A nanobody against a DUF7662 domain, mutation by mutation

The surface this nanobody covers is mostly helical, with charged side chains set among hydrophobic ones and a strand running alongside. It belongs to a DUF7662 domain-containing protein from Alphaproteobacteria. All structures and binding outcomes here are computed from modelled interfaces, not measured.

Target sequence: MAKYDPLADYLARSDKVRVSLTFDQIGELVGGLPPTAYEKNEWWANEDVRTTRHAQCKSWQRAGYKVSVDRCARIATFARTA

Starting nanobody, 125 residues: EVQLVESGGGVVQPGGSLRLSCAASGFTSSDDDVYWYRQAAGIERELIAYILGRRPANYVDSVKGRFTISRDNSENTMYLQMNSLRAEDTGLYYCARLGIDPTSDPTVTPVPIHWGQGTLVTVSS

A model of the two together, with the target as the first chain:
């Protein structure tokens, strides 16, 4: 199992238009978030899955979602793109 | 009211086996999701296995081939069969569920996590 597979699987299972998780809940799924996830919006960028090296970005986008974050509240909101 | 109760922990020799149970109450669906975590002393809880609905179970590499999730469809109980146990498997084992229906507000209120109290597994020679 790759590190971010549980996040992708949770999102795919939910089949909701929007899903909100705290950073801590995402950390519980994926074995912790790096400090940059808490410090930088860029860690959460919805990069092109065909060219990105970032596994986290691939995970939510391959599940059919894009993310937006509120780092102050430590909440990530995933919206279905299809 | 939702409750999860783990059981089946104990002391076992290396190479031994245990079967943990996760009994759920307050749920009305037989297609429940379950996550299994473990926590060794002094470290954070880690996800080791999960099964979401009717999808195949998933395992971290350190337990794959040794641990198996199963369910009793006639009861609201999930099992974790642990074989070939090692000293590093010692810890408190939790079952957990993330809520089935996330909030409709995309900026607020995380999905609730429902945790059991944990069951202790000790692998010692």
């Amino acid at each position: 199992m790759a590190k971010y597979d549980p996040l992708a699987d949770y999102l795919a299972r939910s089949d909701k238009v929007r899903v909100s998780l705290t950073f801590d809940q995402i950390g519980e799924l994926v074995g912790g978030l790096p400090p940059t996830a808490y410090e930088k919006n860029e860690w959460w960028a919805n990069e092109d899955v065909r060219t990105t090296r970032h596994a986290q970005c691939k995970s939510w986008q391959r599940a059919g979602y894009k993310v937006s974050v509120d780092r102050c509240a430590r909440i990530a909101t995933f919206a279905r793109t299809a | 009211e939702v409750q999860l109760v783990e059981s089946g922990g104990g002391v076992v020799q290396p190479g031994g086996s245990l079967r943990l149970s996760c009994a759920a109450s307050g749920f009305t669906s037989s297609d429940d999701d379950v996550y299994w975590y473990r926590q060794a002393a002094g470290i954070e809880r880690e996800l080791i296995a999960y099964i979401l609905g009717r999808r195949p179970a998933n395992y971290v590499d350190s337990v794959k081939g040794r641990f198996t999730i199963s369910r009793d469809n006639s009861e609201n109980t999930m099992y974790l069969q642990m074989n070939s146990l090692r000293a590093e498997d010692t810890g408190l084992y939790y079952c957990a569920r993330l809520g089935i229906d996330p909030t409709s507000d995309p900026t607020v209120t995380p999905v609730p996590i429902h945790w059991g109290q944990g069951t202790l597994v000790t692998v010692s020679s």

Numbering runs sequentially along each chain, with no antibody scheme. Mutations are always in the binder.

In the starting model, D33 of CDR1 forms a salt bridge with target R13. In CDR2, Y50 lies against target M1, P6 and D9, and L52 against target D9 and R13. CDR3 places L98 on target Y10 and L29 and makes backbone hydrogen bonds to target S20. The framework joins in too, with Y37, R45 and W115 gathered around target E28. Each candidate is built on the best design so far, the current lead, and compared with it.

1. Versus the starting design, G53Q/N58Y/L98W is probably a far weaker binder. G53 and N58 only graze the target, while L98 rests on target Y10 and L29. Tryptophan may be too bulky there, but the candidate has no reliable modelled pose, and any of the mutations could be responsible.

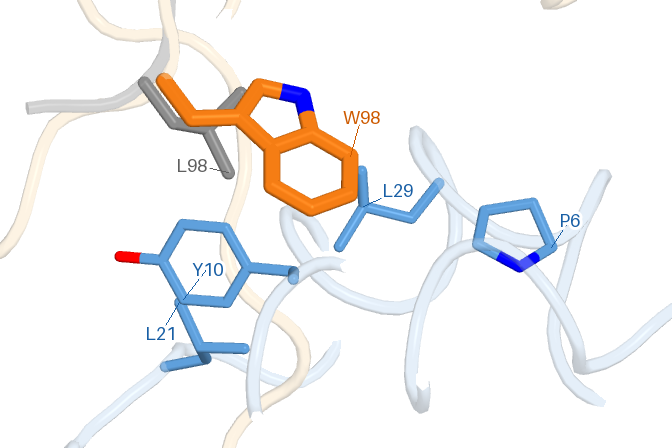
L98W laid onto the earlier pose, with the old side chain gray, the new one orange and target P6, Y10, L21 and L29 blue. In every panel, a dashed line is a polar contact in that particular model; the text counts only contacts that most of the models share.

2. Honestly, L52F/R55K/G99H/P110A looks like a big step backward in predicted binding. It alters side chains that sit on target D9 and R13 (L52), A12 (R55), and L21 and T22 (P110), and adds bulk near target Y10 (G99). No convincing complex emerges to show which change matters.

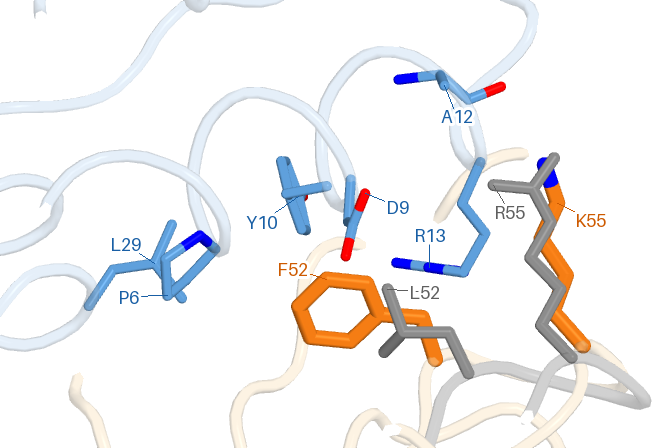
L52F and R55K near target D9, Y10, A12 and R13.

3. The L52W mutant is expected to bind far less avidly than the current lead. Leucine fits against target D9 and R13, a helical turn apart, whereas the tryptophan version cannot be placed with confidence. This lone mutation suggests there is little room for a large ring against the helix.

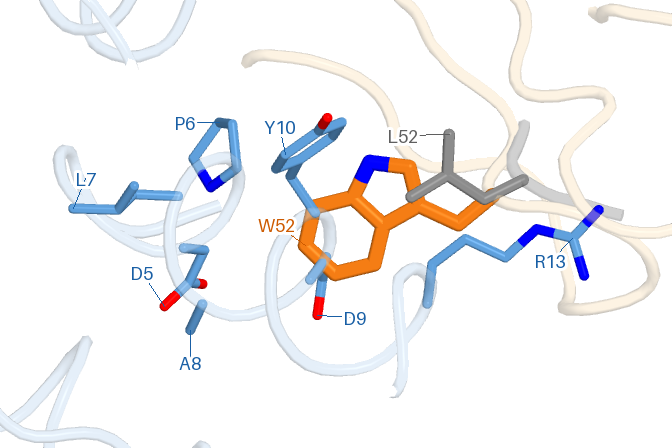
L52W laid onto the earlier pose, by target D9, Y10 and R13.

4. For L98R/P106E/T107E, the predicted effect on binding is strongly unfavorable. L98 covers target Y10 and L29, P106 leans on target R18, and T107 hardly reaches the surface. Putting a charge on the hydrophobic patch under position 98 is a plausible cost, though there is no dependable pose to check.

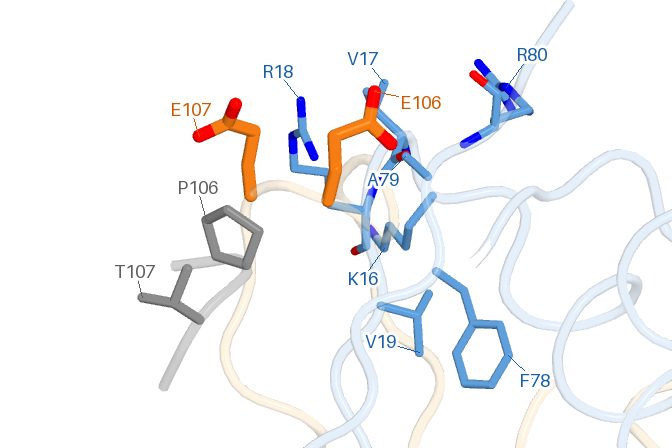
P106E and T107E laid onto the earlier pose, by target K16, V17 and R18.

5. Against the current lead, L52E/D105S/I113H is predicted to be much the weaker binder. D105 has no stable partner and I113 rests on target Q25. Glutamate at 52 would sit beside the acidic target D9, so repulsion may contribute, but the new contacts are uncertain.

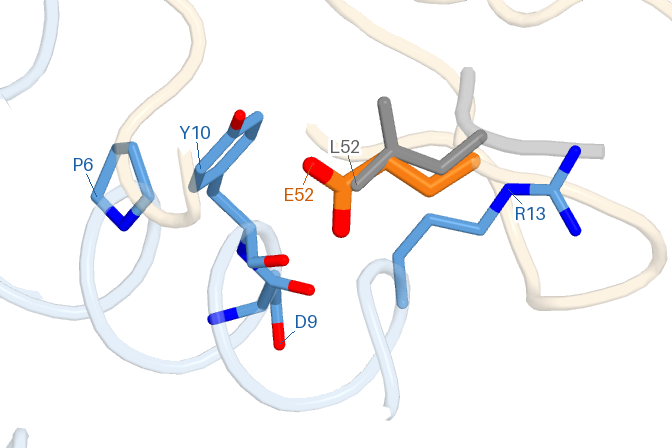
L52E laid onto the earlier pose, by target D9 and R13.

6. P110M looks like an improvement in predicted binding. Proline lies on target L21 and T22, while methionine keeps L21 and reaches target Y10. Its long, flexible, nonpolar side chain probably suits this hydrophobic spot. Elsewhere, N58 gains a hydrogen bond to target D9, although V111 and I113 lose their contacts with target Q25. This candidate becomes the current lead.

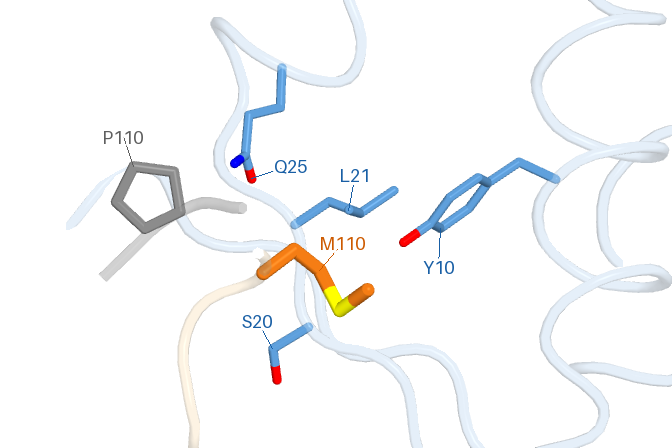
P110M by target Y10, S20, L21 and Q25, with the old binder laid onto the new pose.

7. The V108E mutant is expected to bind much less avidly than the current lead. V108 has no consistent contact with the target and the mutant has no trustworthy pose, so the contacts do not explain the drop.

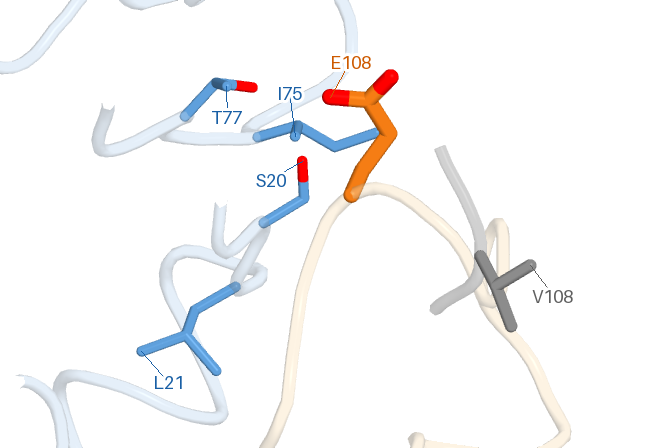
V108E laid onto the earlier pose, by target S20, L21, I75 and T77.

8. For P106D, the computed call is strongly unfavorable. In the current lead, P106 only brushes target R18, and with aspartate no clear binding position is found. Proline restricts the backbone, so replacing it might unsettle this particular version of CDR3.

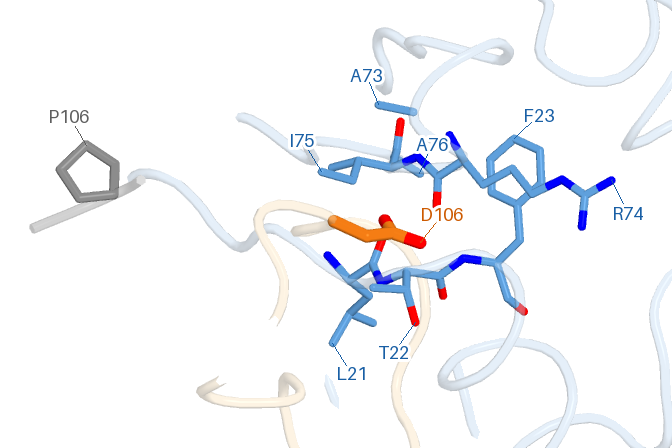
P106D laid onto the earlier pose, by target L21, T22 and R74.

9. Versus the current lead, N58L is predicted to be a far weaker binder. Asparagine hydrogen-bonds to target D9, which a leucine side chain cannot do. The mutant's placement is uncertain, but the result suggests that this carboxylate favors a hydrogen-bond donor opposite it.

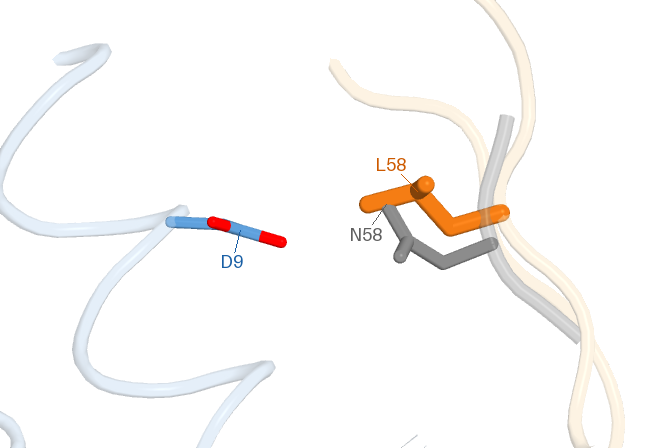
N58L beside target D9.

10. Honestly, D33N/Y50H/Y59K looks like a large step backward in the model. D33N removes the charge that pairs with target R13. Y50H shrinks a ring that covers target M1 and P6 and hydrogen-bonds to target D9, while Y59 holds target M1 through its backbone. With no reliable new pose, these possible costs cannot be separated.

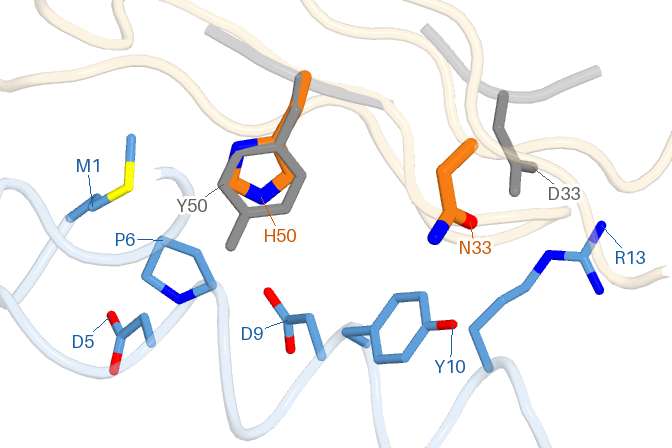
Y50H and D33N laid onto the earlier pose, by target M1, P6, D9 and R13.

11. The D33E/Y59R/T103V mutant is expected to bind far less avidly than the current lead. Glutamate keeps the charge at 33, but its extra length may misalign the salt bridge to target R13. Y59, with its backbone bond to target M1, changes again, and T103 has no regular contact. The complex is too uncertain to settle the cause.

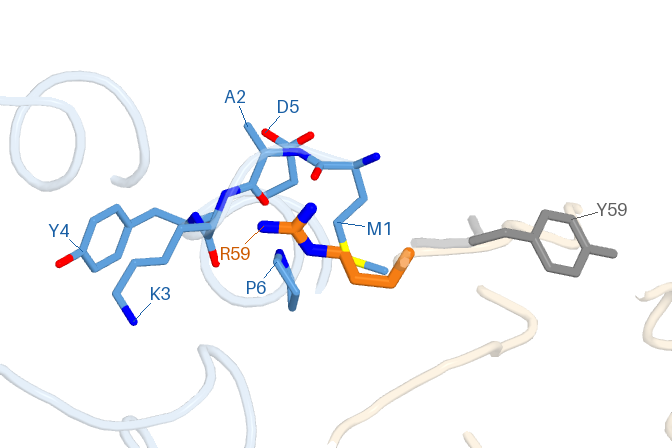
Y59R laid onto the earlier pose, by target M1 through P6.

12. For N58R/T107E/V108E/I113F, the predicted effect on binding is favorable. Arginine at 58 replaces a hydrogen bond to target D9 with salt bridges to target D5 and D9, a natural match for that acidic patch. Where I113 skims target E28, phenylalanine spreads over target Q25, E28 and L29, and V111 regains its backbone bond to target Q25. Positions 107 and 108 lack steady contacts before and after. R58 and F113 are thus the likelier contributors, though neither is isolated. The whole set enters the current lead, including V108E, which fares badly alone.

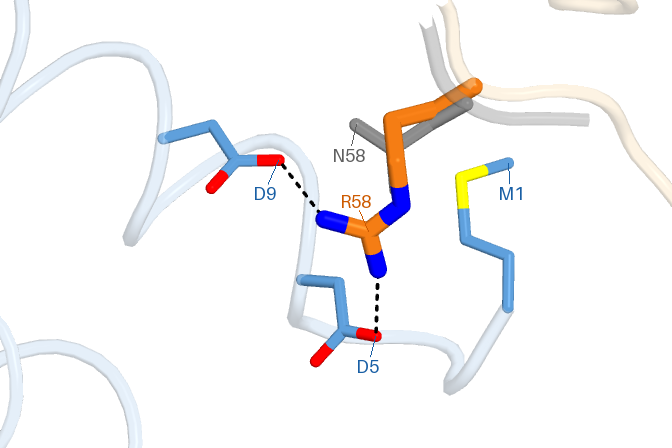
N58R with target M1, D5 and D9.

13. Versus the current lead, S104T is predicted to be about an equally good binder. Serine just grazes target K16 and threonine makes no lasting contact, as might be expected at the rim of an interface. R55 settles onto target A12 without evident benefit, and the lead keeps its serine.

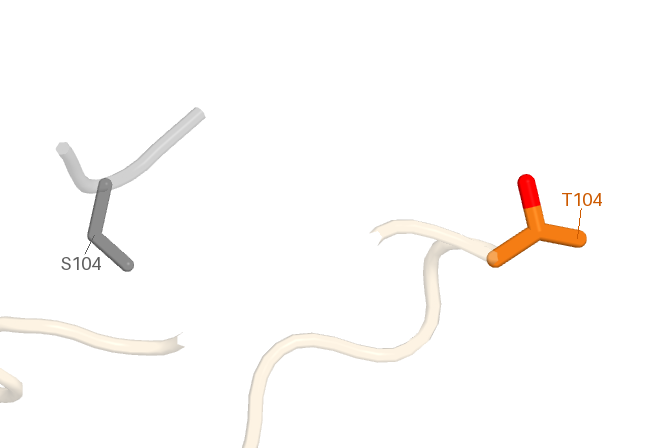
S104T, with the old binder laid onto the new pose and no target residue close enough to draw.

14. G99K/M110P/V111D looks like a step backward in predicted binding. V111 lies on target L21 and bonds to target Q25 through its backbone; aspartate loses both interactions. Methionine at 110, only lightly engaged in this lead, gives way to a proline whose backbone bonds to target Q25. K99 finds no partner. P112 gains contact with target Q25, but L98 leaves target L29 and I100 leaves target S14 and K16, suggesting that CDR3 as a whole sits less well.

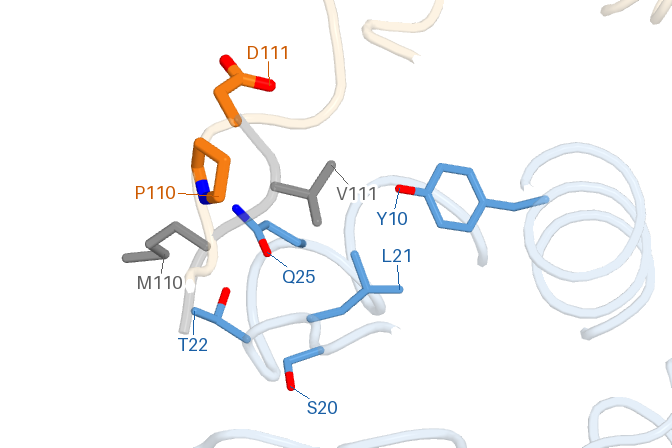
M110P and V111D near target S20, L21, T22 and Q25.

15. The L98T/P106D/V111G mutant is expected to bind more avidly than the current lead. The smaller residues give up packing: T98 no longer holds target Y10 and L29, and G111 leaves target L21 while keeping the backbone bond to target Q25. Position 106, however, goes from leaning on target R18 to pairing its backbone with target V17 and R18. In this model E108 also pairs with the strand, and M110 covers target Y10, L21 and L29. Perhaps removing a proline and adding a glycine lets the loop lie along the strand. P106D alone does poorly in an earlier lead, so context seems to matter. All three mutations are carried forward.

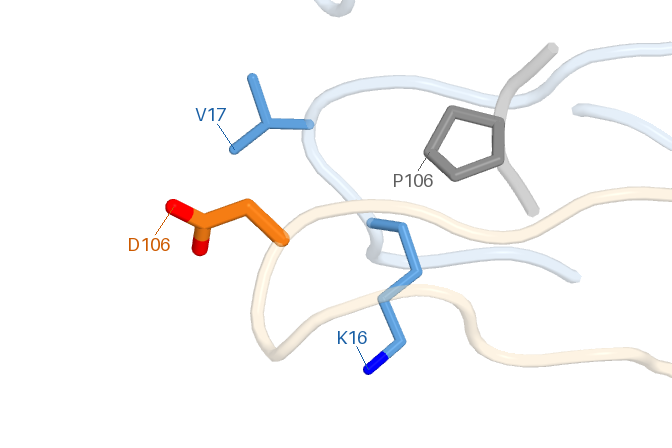
P106D by target K16 and V17, with the old binder laid onto the new pose.

16. For D33W/R55I/E108L/P112I, the computed call is strongly unfavorable. D33 and R55 both engage target R13, E108 hydrogen-bonds to target S14 while lying along the strand, and P112 scarcely meets target Q25. Trading charged side chains for hydrophobic ones probably forfeits the polar interactions, although no credible pose shows it.

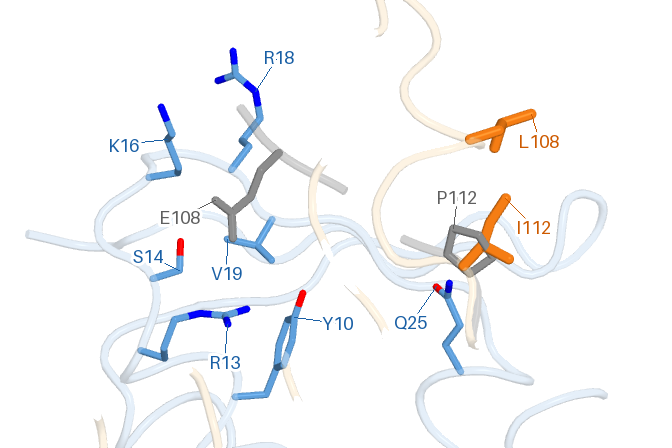
E108L and P112I laid onto the earlier pose, by target S14, K16, V19 and Q25.

17. Against the current lead, Y50L/R58E/D106N/M110Q is predicted to be a far weaker binder. Y50 hydrogen-bonds to target D9 and R58 forms a salt bridge with it; the mutations remove the donor and reverse the charge. M110Q brings a polar amide to target Y10, L21 and L29, while D106N alters a strand-pairing residue. The candidate cannot be placed reliably, and the blame may be shared.

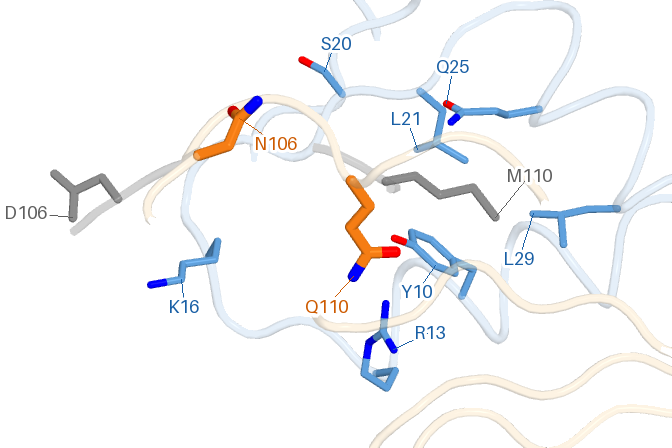
M110Q and D106N laid onto the earlier pose, by target Y10, K16, L21 and L29.

18. Honestly, L52Y/I100Q/E107W looks like a major setback in predicted binding. L52 rests on target D9 and Y10, I100 rests on target R13, and E107 forms a salt bridge with target R18. Another ring at 52 and the lost charge at 107 are both suspects, but the new arrangement is unresolved.

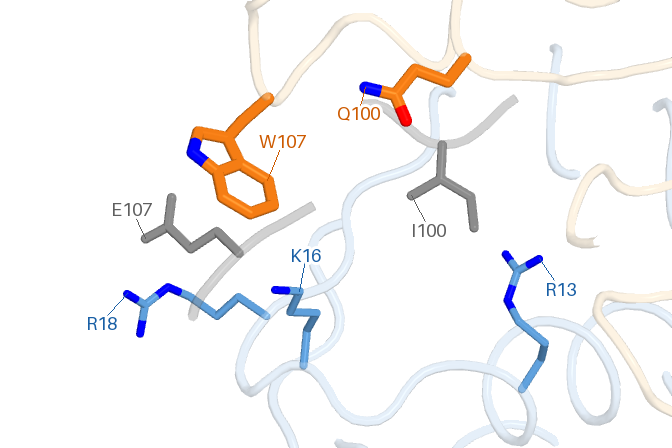
E107W and I100Q laid onto the earlier pose, by target R13, K16 and R18.

19. The I100V/T103S/M110L mutant is expected to bind far less avidly than the current lead. The shorter valine loses contact with target R13. Leucine at 110 keeps target Y10, L21 and Q25 but loses target L29 and the backbone pairing with target S20. Position 103 stays unengaged, and E108 trades packing on target V19 for a hydrogen bond to target Y10. Even conservative swaps, it seems, can be costly where reach matters.

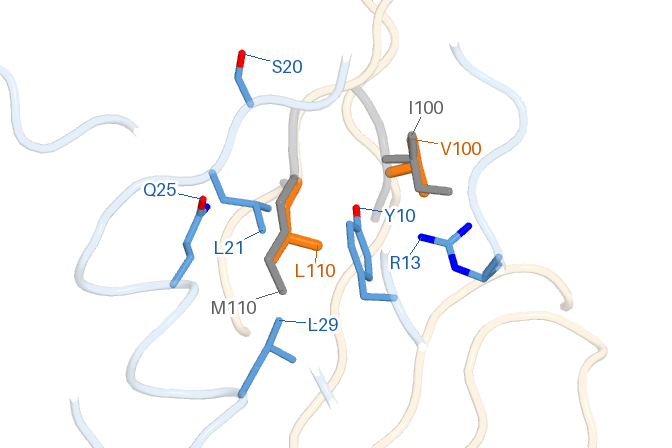
M110L and I100V near target Y10, R13, S20, L21 and L29.

The best design overall is candidate 15, which carries N58R/L98T/P106D/T107E/V108E/P110M/V111G/I113F. Its interface is modelled with confidence, and it is predicted to bind far better than the start.

Final sequence: EVQLVESGGGVVQPGGSLRLSCAASGFTSSDDDVYWYRQAAGIERELIAYILGRRPARYVDSVKGRFTISRDNSENTMYLQMNSLRAEDTGLYYCARTGIDPTSDDEETMGPFHWGQGTLVTVSS

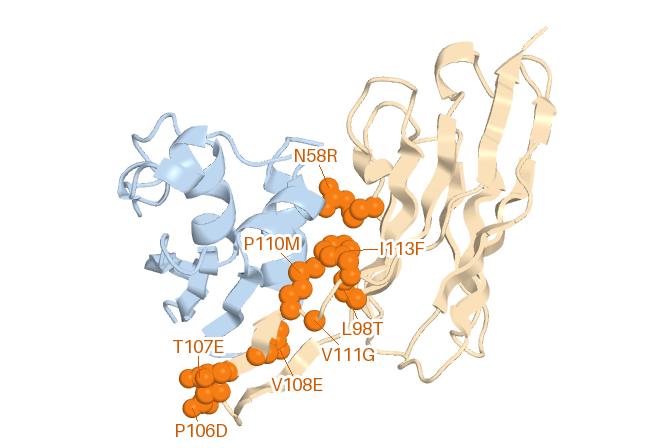
The final complex, target pale blue and binder pale orange, with side chains that differ from the start as orange spheres.

On the target's helices, the predictions favor complementary charges: an arginine at binder position 58 for target D9, aspartate at 33 for target R13, and the framework's R45, never varied, for target E28. Packing comes from Y50 over target M1 and P6, L52 on target D9 and Y10, I100 on target R13, and F113 on target Q25 and E28. Methionine at 110, the only gain shown by a lone mutation, reaches across target Y10, L21 and L29.

Along the target's strand, the predictions favor a CDR3 that pairs backbone to backbone, with acidic residues at 106 to 108 beside target K16 and R18, and small residues at 98 and 111. These are best treated as a package, since P106D and V108E each fare badly alone. The clearest things to avoid are tryptophan at 52 and leucine at 58. Combined mutations also caution against other rings or an acid at 52, an acid at 58, bulk at 98, and replacing D33, Y50 or M110.